Varying a nanobody against a thiol-disulfide oxidoreductase

A tryptophan in a helix was the largest residue of the site considered here, a mixed patch of charged and nonpolar side chains on a thiol-disulfide oxidoreductase from Pseudonocardiales. The binder was a nanobody (VHH) of 121 residues. All structures and effects below were computed, and none was confirmed by experiment.

Target sequence: MPNRMNLTAGTLVFDGDCGFCMRALGWLRVLDRDSRITTVPAQRPGAAELVDATVPECAASVRWKGADGTTAAGAEAANAALAVALGTELPVRLYRRTRTIQEAVYDWVSRHRGRLPGLTPWCRRYPGDCGRVD

Starting nanobody: DVQLVESGGGLVQAGGSLRLSCAASGFTISSDNMYWGRQAPGKGREWVSGIVPVGGNTAYASSVKGRFTISRDNAKNTLYLQMNNLKPEDTALYYCARWALVGFGGSIRYWGQGTQVTVSS

Predicted starting complex, target first:
């Protein structure tokens, strides 16, 4: 039987040097009304371990670990986070039907994120959170 | 006043166990990212284990995974580190730490004084 996704909580690790990523996180925080999602910059000590990844992997794409221990990256991680924020599996179901397209869009955005409009990157605004002091 | 007070350290033989405690005051331990770190003599600080505020996801450095367990007791406002199968290389000053969120999404680190763990061979 397919396992149902655990929608109660999760951890999302994001690139703290990415200004465009800060815009996306802003929207996720608005949608996550029940505060189910912990967001952590990849540059914080221990961040990669929280999502069973390495530091370079977290720099290449967003990473996710749900309360049930399942992990995801890239567009899959974005949809898992959205599903937990909204309390429904629908984003993940739609992702599965559109995986190739969504990952292609994600990859294009990831390659061009330095040219996209963004906000002040997390690690520039809060350097201590990214291990740049001490 | 935010305070973190570690206890439970001591001298133990290799293969033994210890449970460290970190009593927190001035904040609610379940609201912030908490972690254990350690500093061995002549070495820099090493992140050991962390726990997130929501859902209870935990993480461990590869050197301690499978041997150490982080947990918290929200009623006592206390963080724990259960250390099993201790090795001489685990000898260090162990401290708990808090990544507190502040206005505009910033974070501030708070550290305890630490508790010494010494593992004899």
């Amino acid at each position: 039987m397919p396992n149902r996704m655990n929608l109660t909580a999760g951890t999302l690790v994001f690139d703290g040097d990415c200004g465009f990523c800060m815009r996306a996180l802003g929207w996720l925080r608005v949608l996550d009304r029940d505060s189910r999602i912990t967001t952590v910059p990849a540059q914080r000590p221990g961040a990669a371990e929280l999502v069973d990844a390495t530091v370079p992997e977290c720099a290449a794409s967003v990473r996710w670990k749900g309360a049930d221990g399942t992990t995801a990256a890239g567009a899959e991680a974005a949809n898992a986070a959205l599903a937990v924020a909204l309390g429904t599996e629908l984003p993940v179901r739609l992702y599965r039907r559109t995986r190739t397209i969504q990952e292609a869009v994600y990859d294009w955005v990831s390659r061009h994120r330095g040219r996209l409009p963004g906000l002040t990157p997390w690690c520039r605004r809060y350097p201590g959170d990214c291990g740049r002091v001490d | 006043d935010v305070q973190l007070v570690e206890s439970g350290g001591g001298l133990v033989q290799a293969g033994g166990s210890l449970r460290l405690s970190c009593a927190a005051s001035g904040f609610t331990i379940s609201s912030d990212n908490m972690y254990w770190g350690r500093q061995a003599p002549g070495k820099g600080r090493e992140w050991v284990s962390g726990i997130v505020p929501v859902g209870g996801n935990t993480a461990y450095a590869s050197s301690v995974k499978g041997r150490f367990t982080i947990s918290r007791d929200n009623a006592k406002n206390t963080l724990y580190l259960q250390m099993n199968n201790l090795k001489p290389e685990d000898t260090a000053l162990y401290y708990c730490a808090r990544w507190a969120l502040v206005g505009f999404g910033g974070s501030i680190r708070y550290w305890g004084q630490g508790t010494q763990v010494t593992v004899s061979s």

Residues are numbered sequentially along each chain, without an antibody numbering scheme. Every edit was made to the nanobody, and each design was built from and compared with the running best. Initially that was the starting sequence, which could not be placed reliably on the target.

Design 1 carried V52N in CDR2, and the predicted effect was unfavorable for binding. Neither version had a dependable placement, so contacts could not explain the result. Asparagine put a polar amide in place of a small hydrocarbon, which suggested that nonpolar character mattered here.

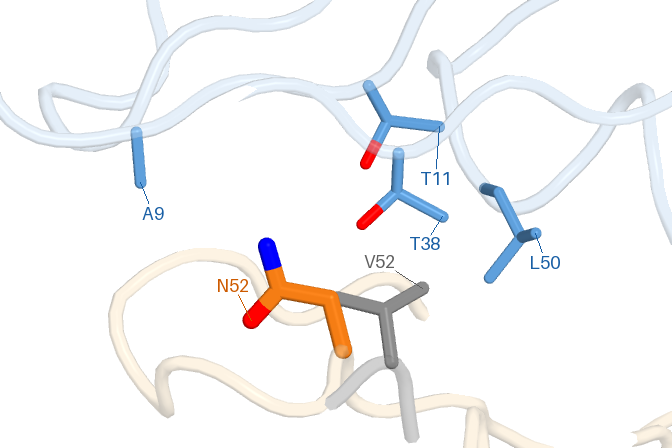
V52N is shown with the old side chain in gray, the new one in orange, and target Ala9, Thr11, Thr38 and Leu50 in blue. Each close-up shows one of several predicted models, with close polar atoms joined by dashes; the text counts only contacts that most of the models share.

For modelled binding to the target, V52T in design 2 was harmful. The placement again stayed uncertain. Threonine keeps the branched shape of valine but trades a methyl group for a hydroxyl, so added polarity was once more a plausible cause. Val52 was kept.

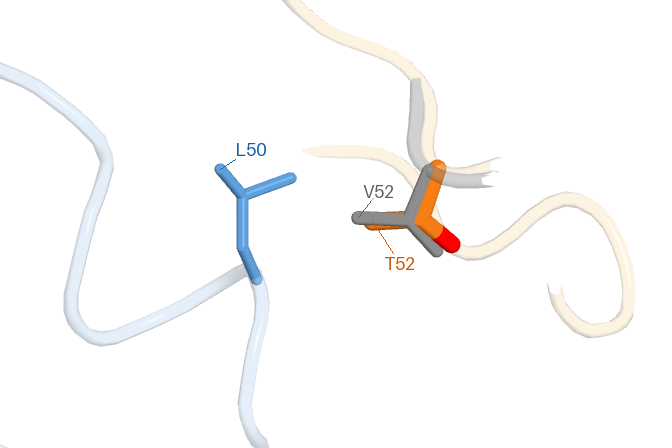
V52T is shown near target Leu50, with the old binder laid onto the new pose.

With N33H in CDR1 and G50W in CDR2, design 3 was expected to bind about as before. Two added aromatic rings left the complex unresolved, and the pairing could not show whether each was harmless or their effects cancelled. Neither edit was carried forward.

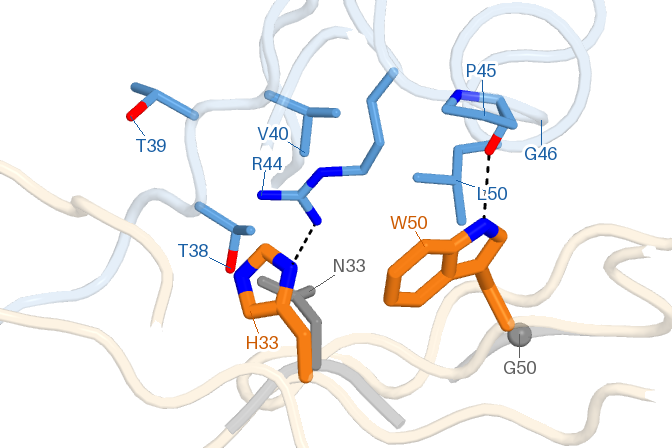
N33H and G50W are shown with target residues including Thr38, Val40, Arg44 and Leu50.

Design 4 combined G55A in CDR2 with L101R in CDR3, and the predicted effect was strongly favorable. The nanobody now had a well-defined placement, with its Ala55 resting against Ala67 in a target loop. The added methyl group may have supplied nonpolar contact while restraining CDR2. Binder Arg101 lay near target Arg29, a pairing of positive charges that did not explain the gain. Neither edit could be credited alone, and both entered the running best.

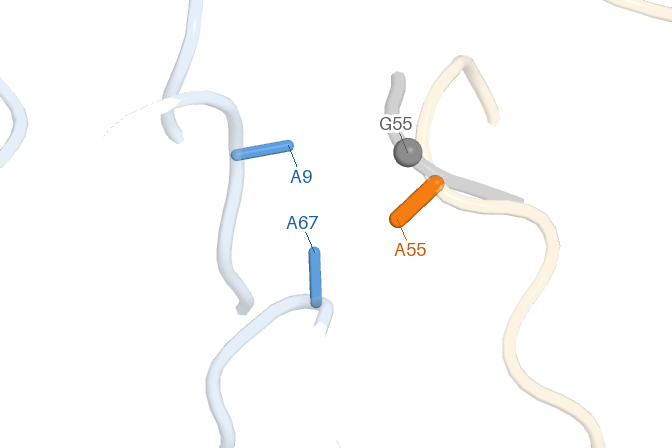
G55A is shown with target Ala9 and Ala67.

For computed binding, V52Y with P53K in design 5 was very harmful. Binder Val52 had leaned on target Leu50, and binder Pro53 on Thr38 in a target strand, but the variant had no reliable placement. A bulky ring may have crowded the first contact, or losing proline may have loosened CDR2.

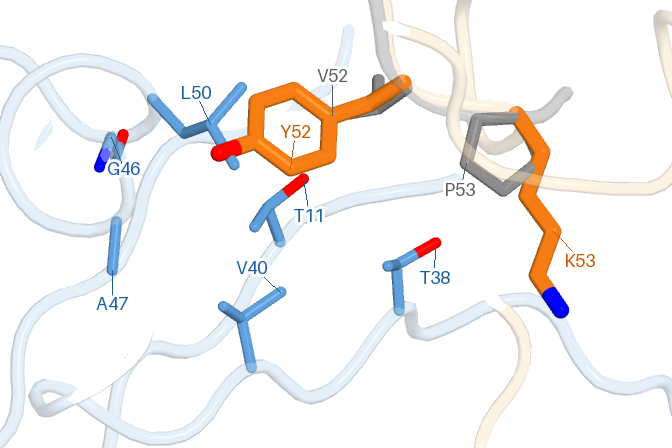
V52Y and P53K are shown laid onto the earlier design's pose, with target residues including Thr38, Val40 and Leu50.

Once W99D was introduced into CDR3, design 6 was predicted to bind far more loosely. Binder Trp99 had lain against target Arg44, Gly128 and Asp129, and without it the complex became uncertain. Aspartate probably covered too little of this surface, and its charge may have been repelled by target Asp129.

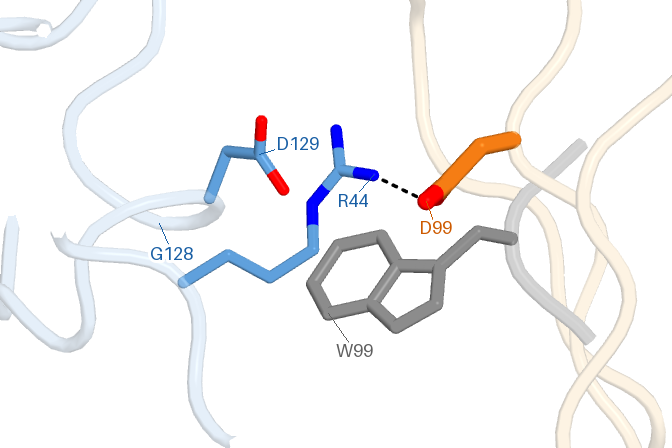
W99D is shown with target Arg44, Gly128 and Asp129.

Design 7 carried R101Y, and the modelled effect was strongly unfavorable. Removing the like charge beside target Arg29 might have seemed helpful, yet the tyrosine variant could not be positioned with confidence. The contacts did not account for this, a reminder that one apparent repulsion is a poor guide to a residue's worth.

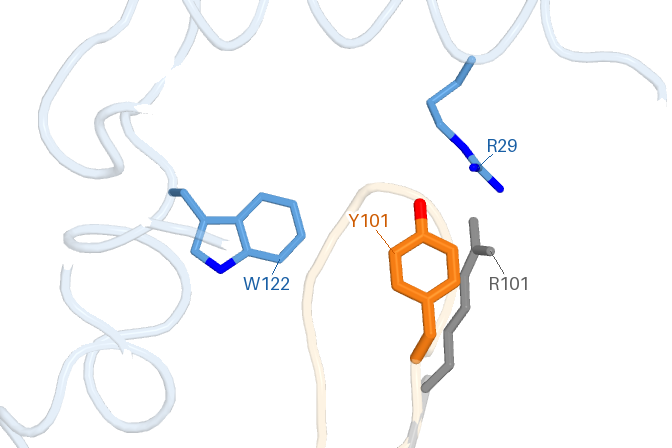
R101Y is shown with target Arg29 and Trp122.

For predicted binding, the CDR3 edits W99D, G106P and R109A in design 8 were very harmful. They removed both the tryptophan ring and the salt bridge from binder Arg109 to target Asp134, while binder Gly106 had only grazed target Trp122 and Tyr126. No dependable placement remained. Since W99D had caused a large loss alone, the result said little about its companions.

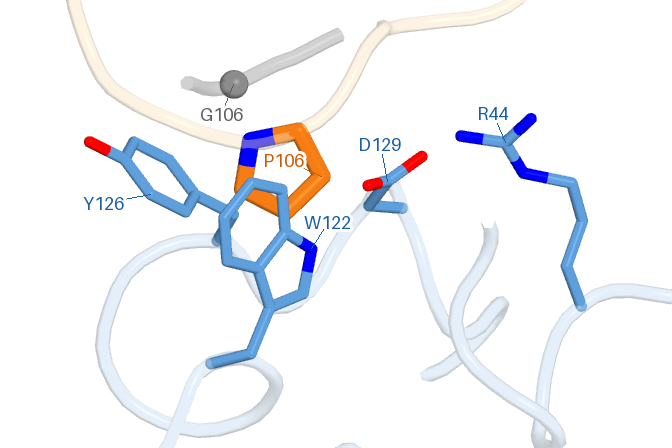
G106P is shown laid onto the earlier design's pose, with target Arg44, Trp122, Tyr126 and Asp129.

With N57H, W99Y and G106S, design 9 was expected to bind much more loosely. Binder Asn57 in CDR2 had formed a hydrogen bond to the backbone of target Gly66, whereas the variant's contacts were uncertain. Keeping an aromatic ring at position 99 was not enough in this combination, though any of the three edits could have been responsible.

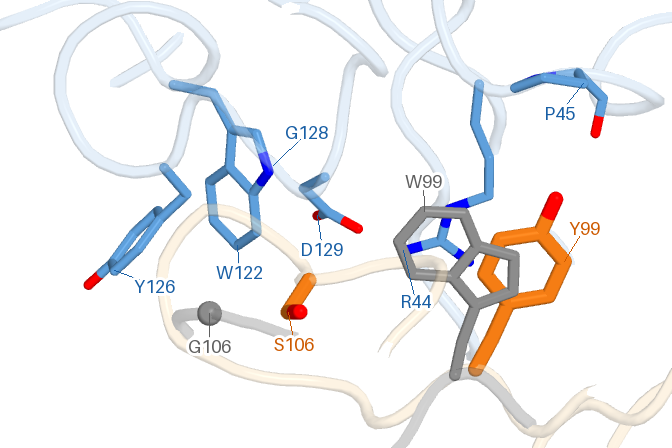
W99Y and G106S are shown laid onto the earlier design's pose, with target residues including Arg44, Tyr126 and Asp129.

Design 10 carried A59N in CDR2, and the computed effect was strongly unfavorable for binding. Binder Ala59 had nestled against Glu49 and Leu50 in a target helix, and with asparagine the nanobody lost its clear placement. The space probably suited a methyl group better than a larger, polar amide.

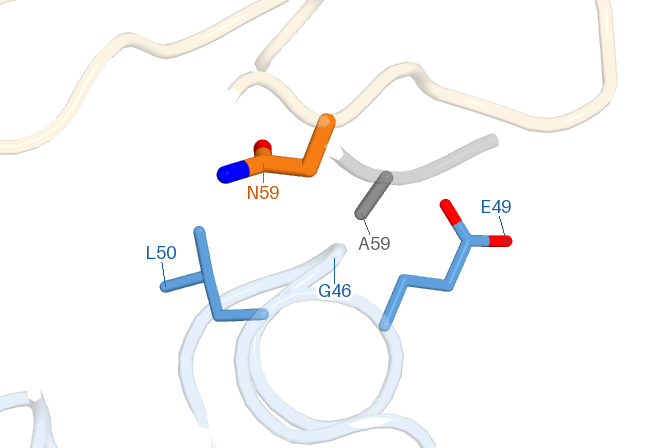
A59N is shown with target Gly46, Glu49 and Leu50.

For modelled binding, the CDR3 edit F104T in design 11 was beneficial. Binder Phe104 had rested against target Arg29, while Thr104 engaged that residue through a backbone hydrogen bond. The smaller side chain may have let the loop settle into a better geometry for polar contact. The gain came despite the loss of the bond from binder Asn57 to target Gly66, and this design became the running best.

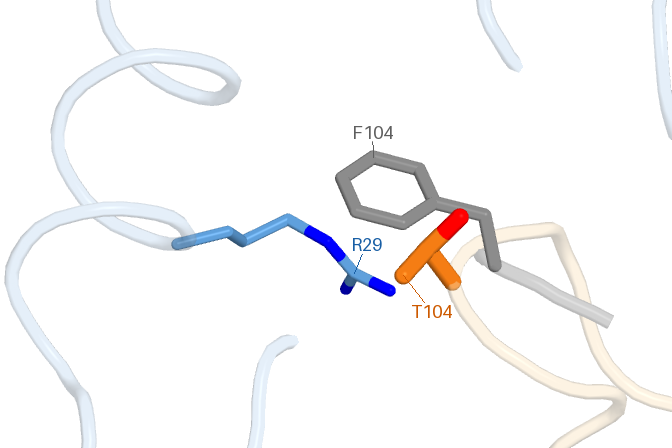
F104T is shown with target Arg29.

Once N57M, W99D and S107K were introduced, design 12 was predicted to bind far more loosely. Binder Asn57 had by then only brushed target Lys65, Gly66 and Ala67, but binder Ser107 had a hydrogen bond to target Asp129, and Trp99 still held its patch. The variant had no trustworthy placement. W99D may have sufficed for the loss, leaving the other edits unjudged.

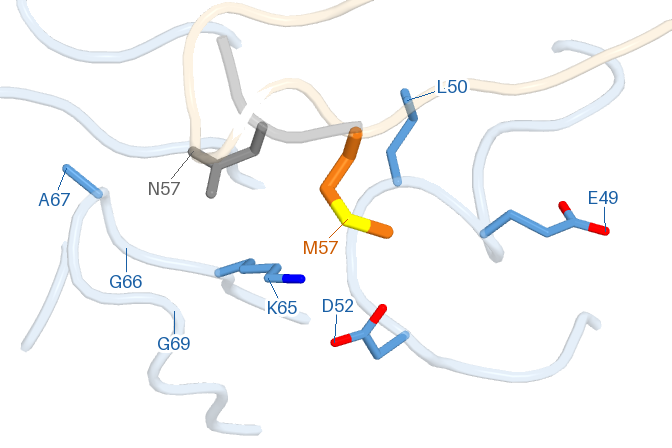
N57M is shown with target residues including Lys65, Gly66 and Ala67.

Design 13 combined N33H, R101Y and G106F, and the predicted effect was unfavorable. Binder His33 formed a hydrogen bond to target Arg44, where Asn33 had only skimmed the surface. Binder Tyr101 removed the like charge but hardly reached target Arg29. Binder Phe106 added glancing contacts with target Arg44 and Asp129 to those glycine had made. R101Y was a plausible cause given design 7, and the new hydrogen bond did not rescue the combination.

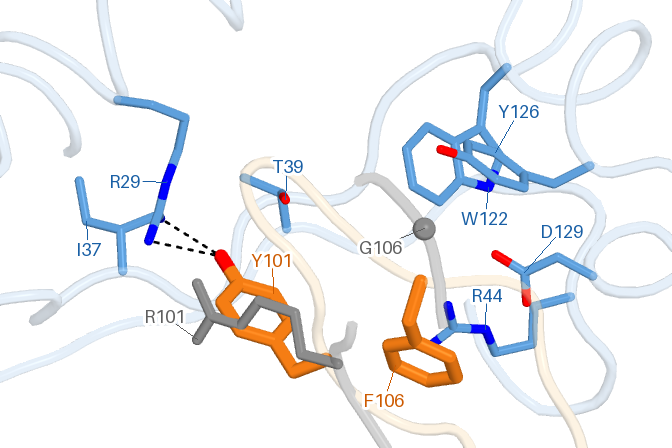
G106F and R101Y are shown with target residues including Arg29, Arg44, Trp122 and Tyr126.

For computed binding, N33L, A55S and G106P in design 14 were beneficial. Binder Leu33 turned a faint contact with target Leu50 into nonpolar packing, and Ser55 stayed against target Ala67. Binder Pro106 pressed on target Tyr126 and Asp129, perhaps also stiffening CDR3. Elsewhere, binder Val54 met target Ala9, binder Arg101 met target Ser35, and binder Asn57 regained its bond to target Gly66, while binder Val52 left target Leu50. All three edits entered the running best, with no way to divide the credit.

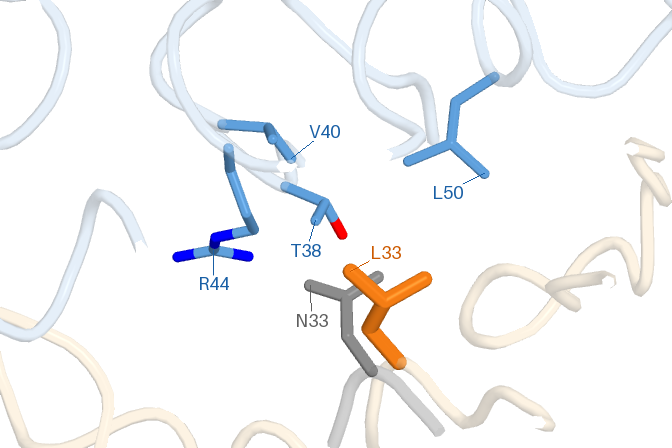
N33L is shown with target Thr38, Val40, Arg44 and Leu50.

With L33M and A59K, design 15 was expected to bind much more loosely. Binder Leu33 and Ala59 had both sat against target Leu50, and the variant could not be placed reliably. Lysine might have paired with target Glu49, but the loss was consistent with the tight space suggested by A59N. Methionine may also have contributed.

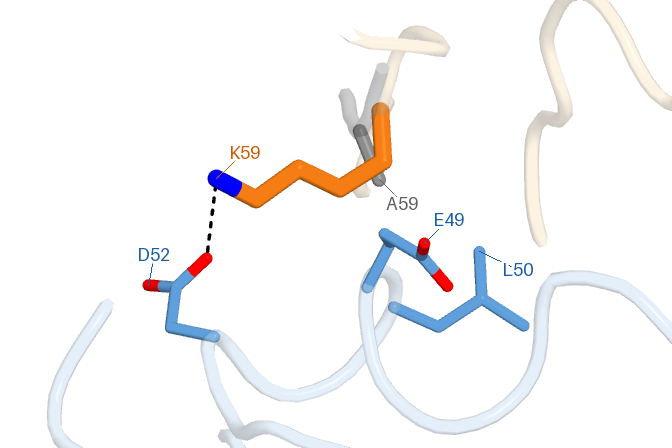
A59K is shown with target Glu49, Leu50 and Asp52.

Design 14 was the best overall, with a confidently modelled interface and far better predicted binding than the start. It differed from the start by N33L, G55S, L101R, F104T and G106P.

Final nanobody: DVQLVESGGGLVQAGGSLRLSCAASGFTISSDLMYWGRQAPGKGREWVSGIVPVSGNTAYASSVKGRFTISRDNAKNTLYLQMNNLKPEDTALYYCARWARVGTGPSIRYWGQGTQVTVSS

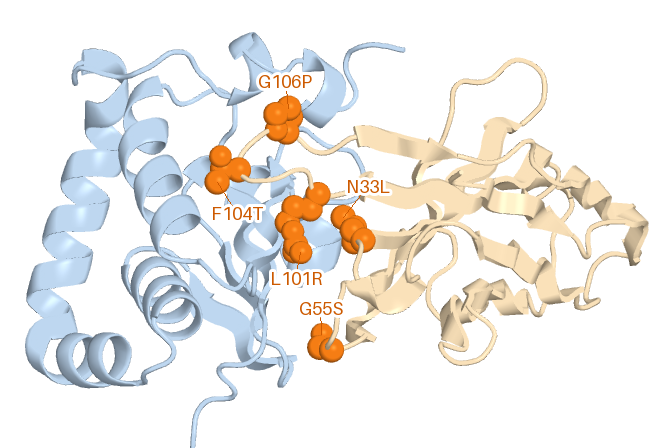
The whole final complex is shown with the target in pale blue, the binder in pale orange and the side chains that differ from the start as orange spheres.

Around target Glu49 and Leu50, the predictions favored nonpolar packing from binder Leu33 and a small Ala59, with framework Trp47 against target Pro45, Gly46 and Glu49. In CDR2 they favored compact residues: Pro53 on target Thr38, Val54 on target Ala9, alanine or serine at 55 on target Ala67, and Asn57 bonded to the backbone of target Gly66.

In CDR3 they favored the broad ring of Trp99 against target Arg44 and Asp129, arginine over tyrosine at 101, and threonine over phenylalanine at 104. Backbone hydrogen bonds linked binder Thr104 and Gly105 to target Arg29, and binder Ser107 to target Asp129. Binder Pro106 supplied a compact ring against target Tyr126, and binder Arg109 bonded to the backbone of target Val133. The predictions argued against polar replacements for binder Val52, larger polar or charged side chains at 59, and aspartate at 99.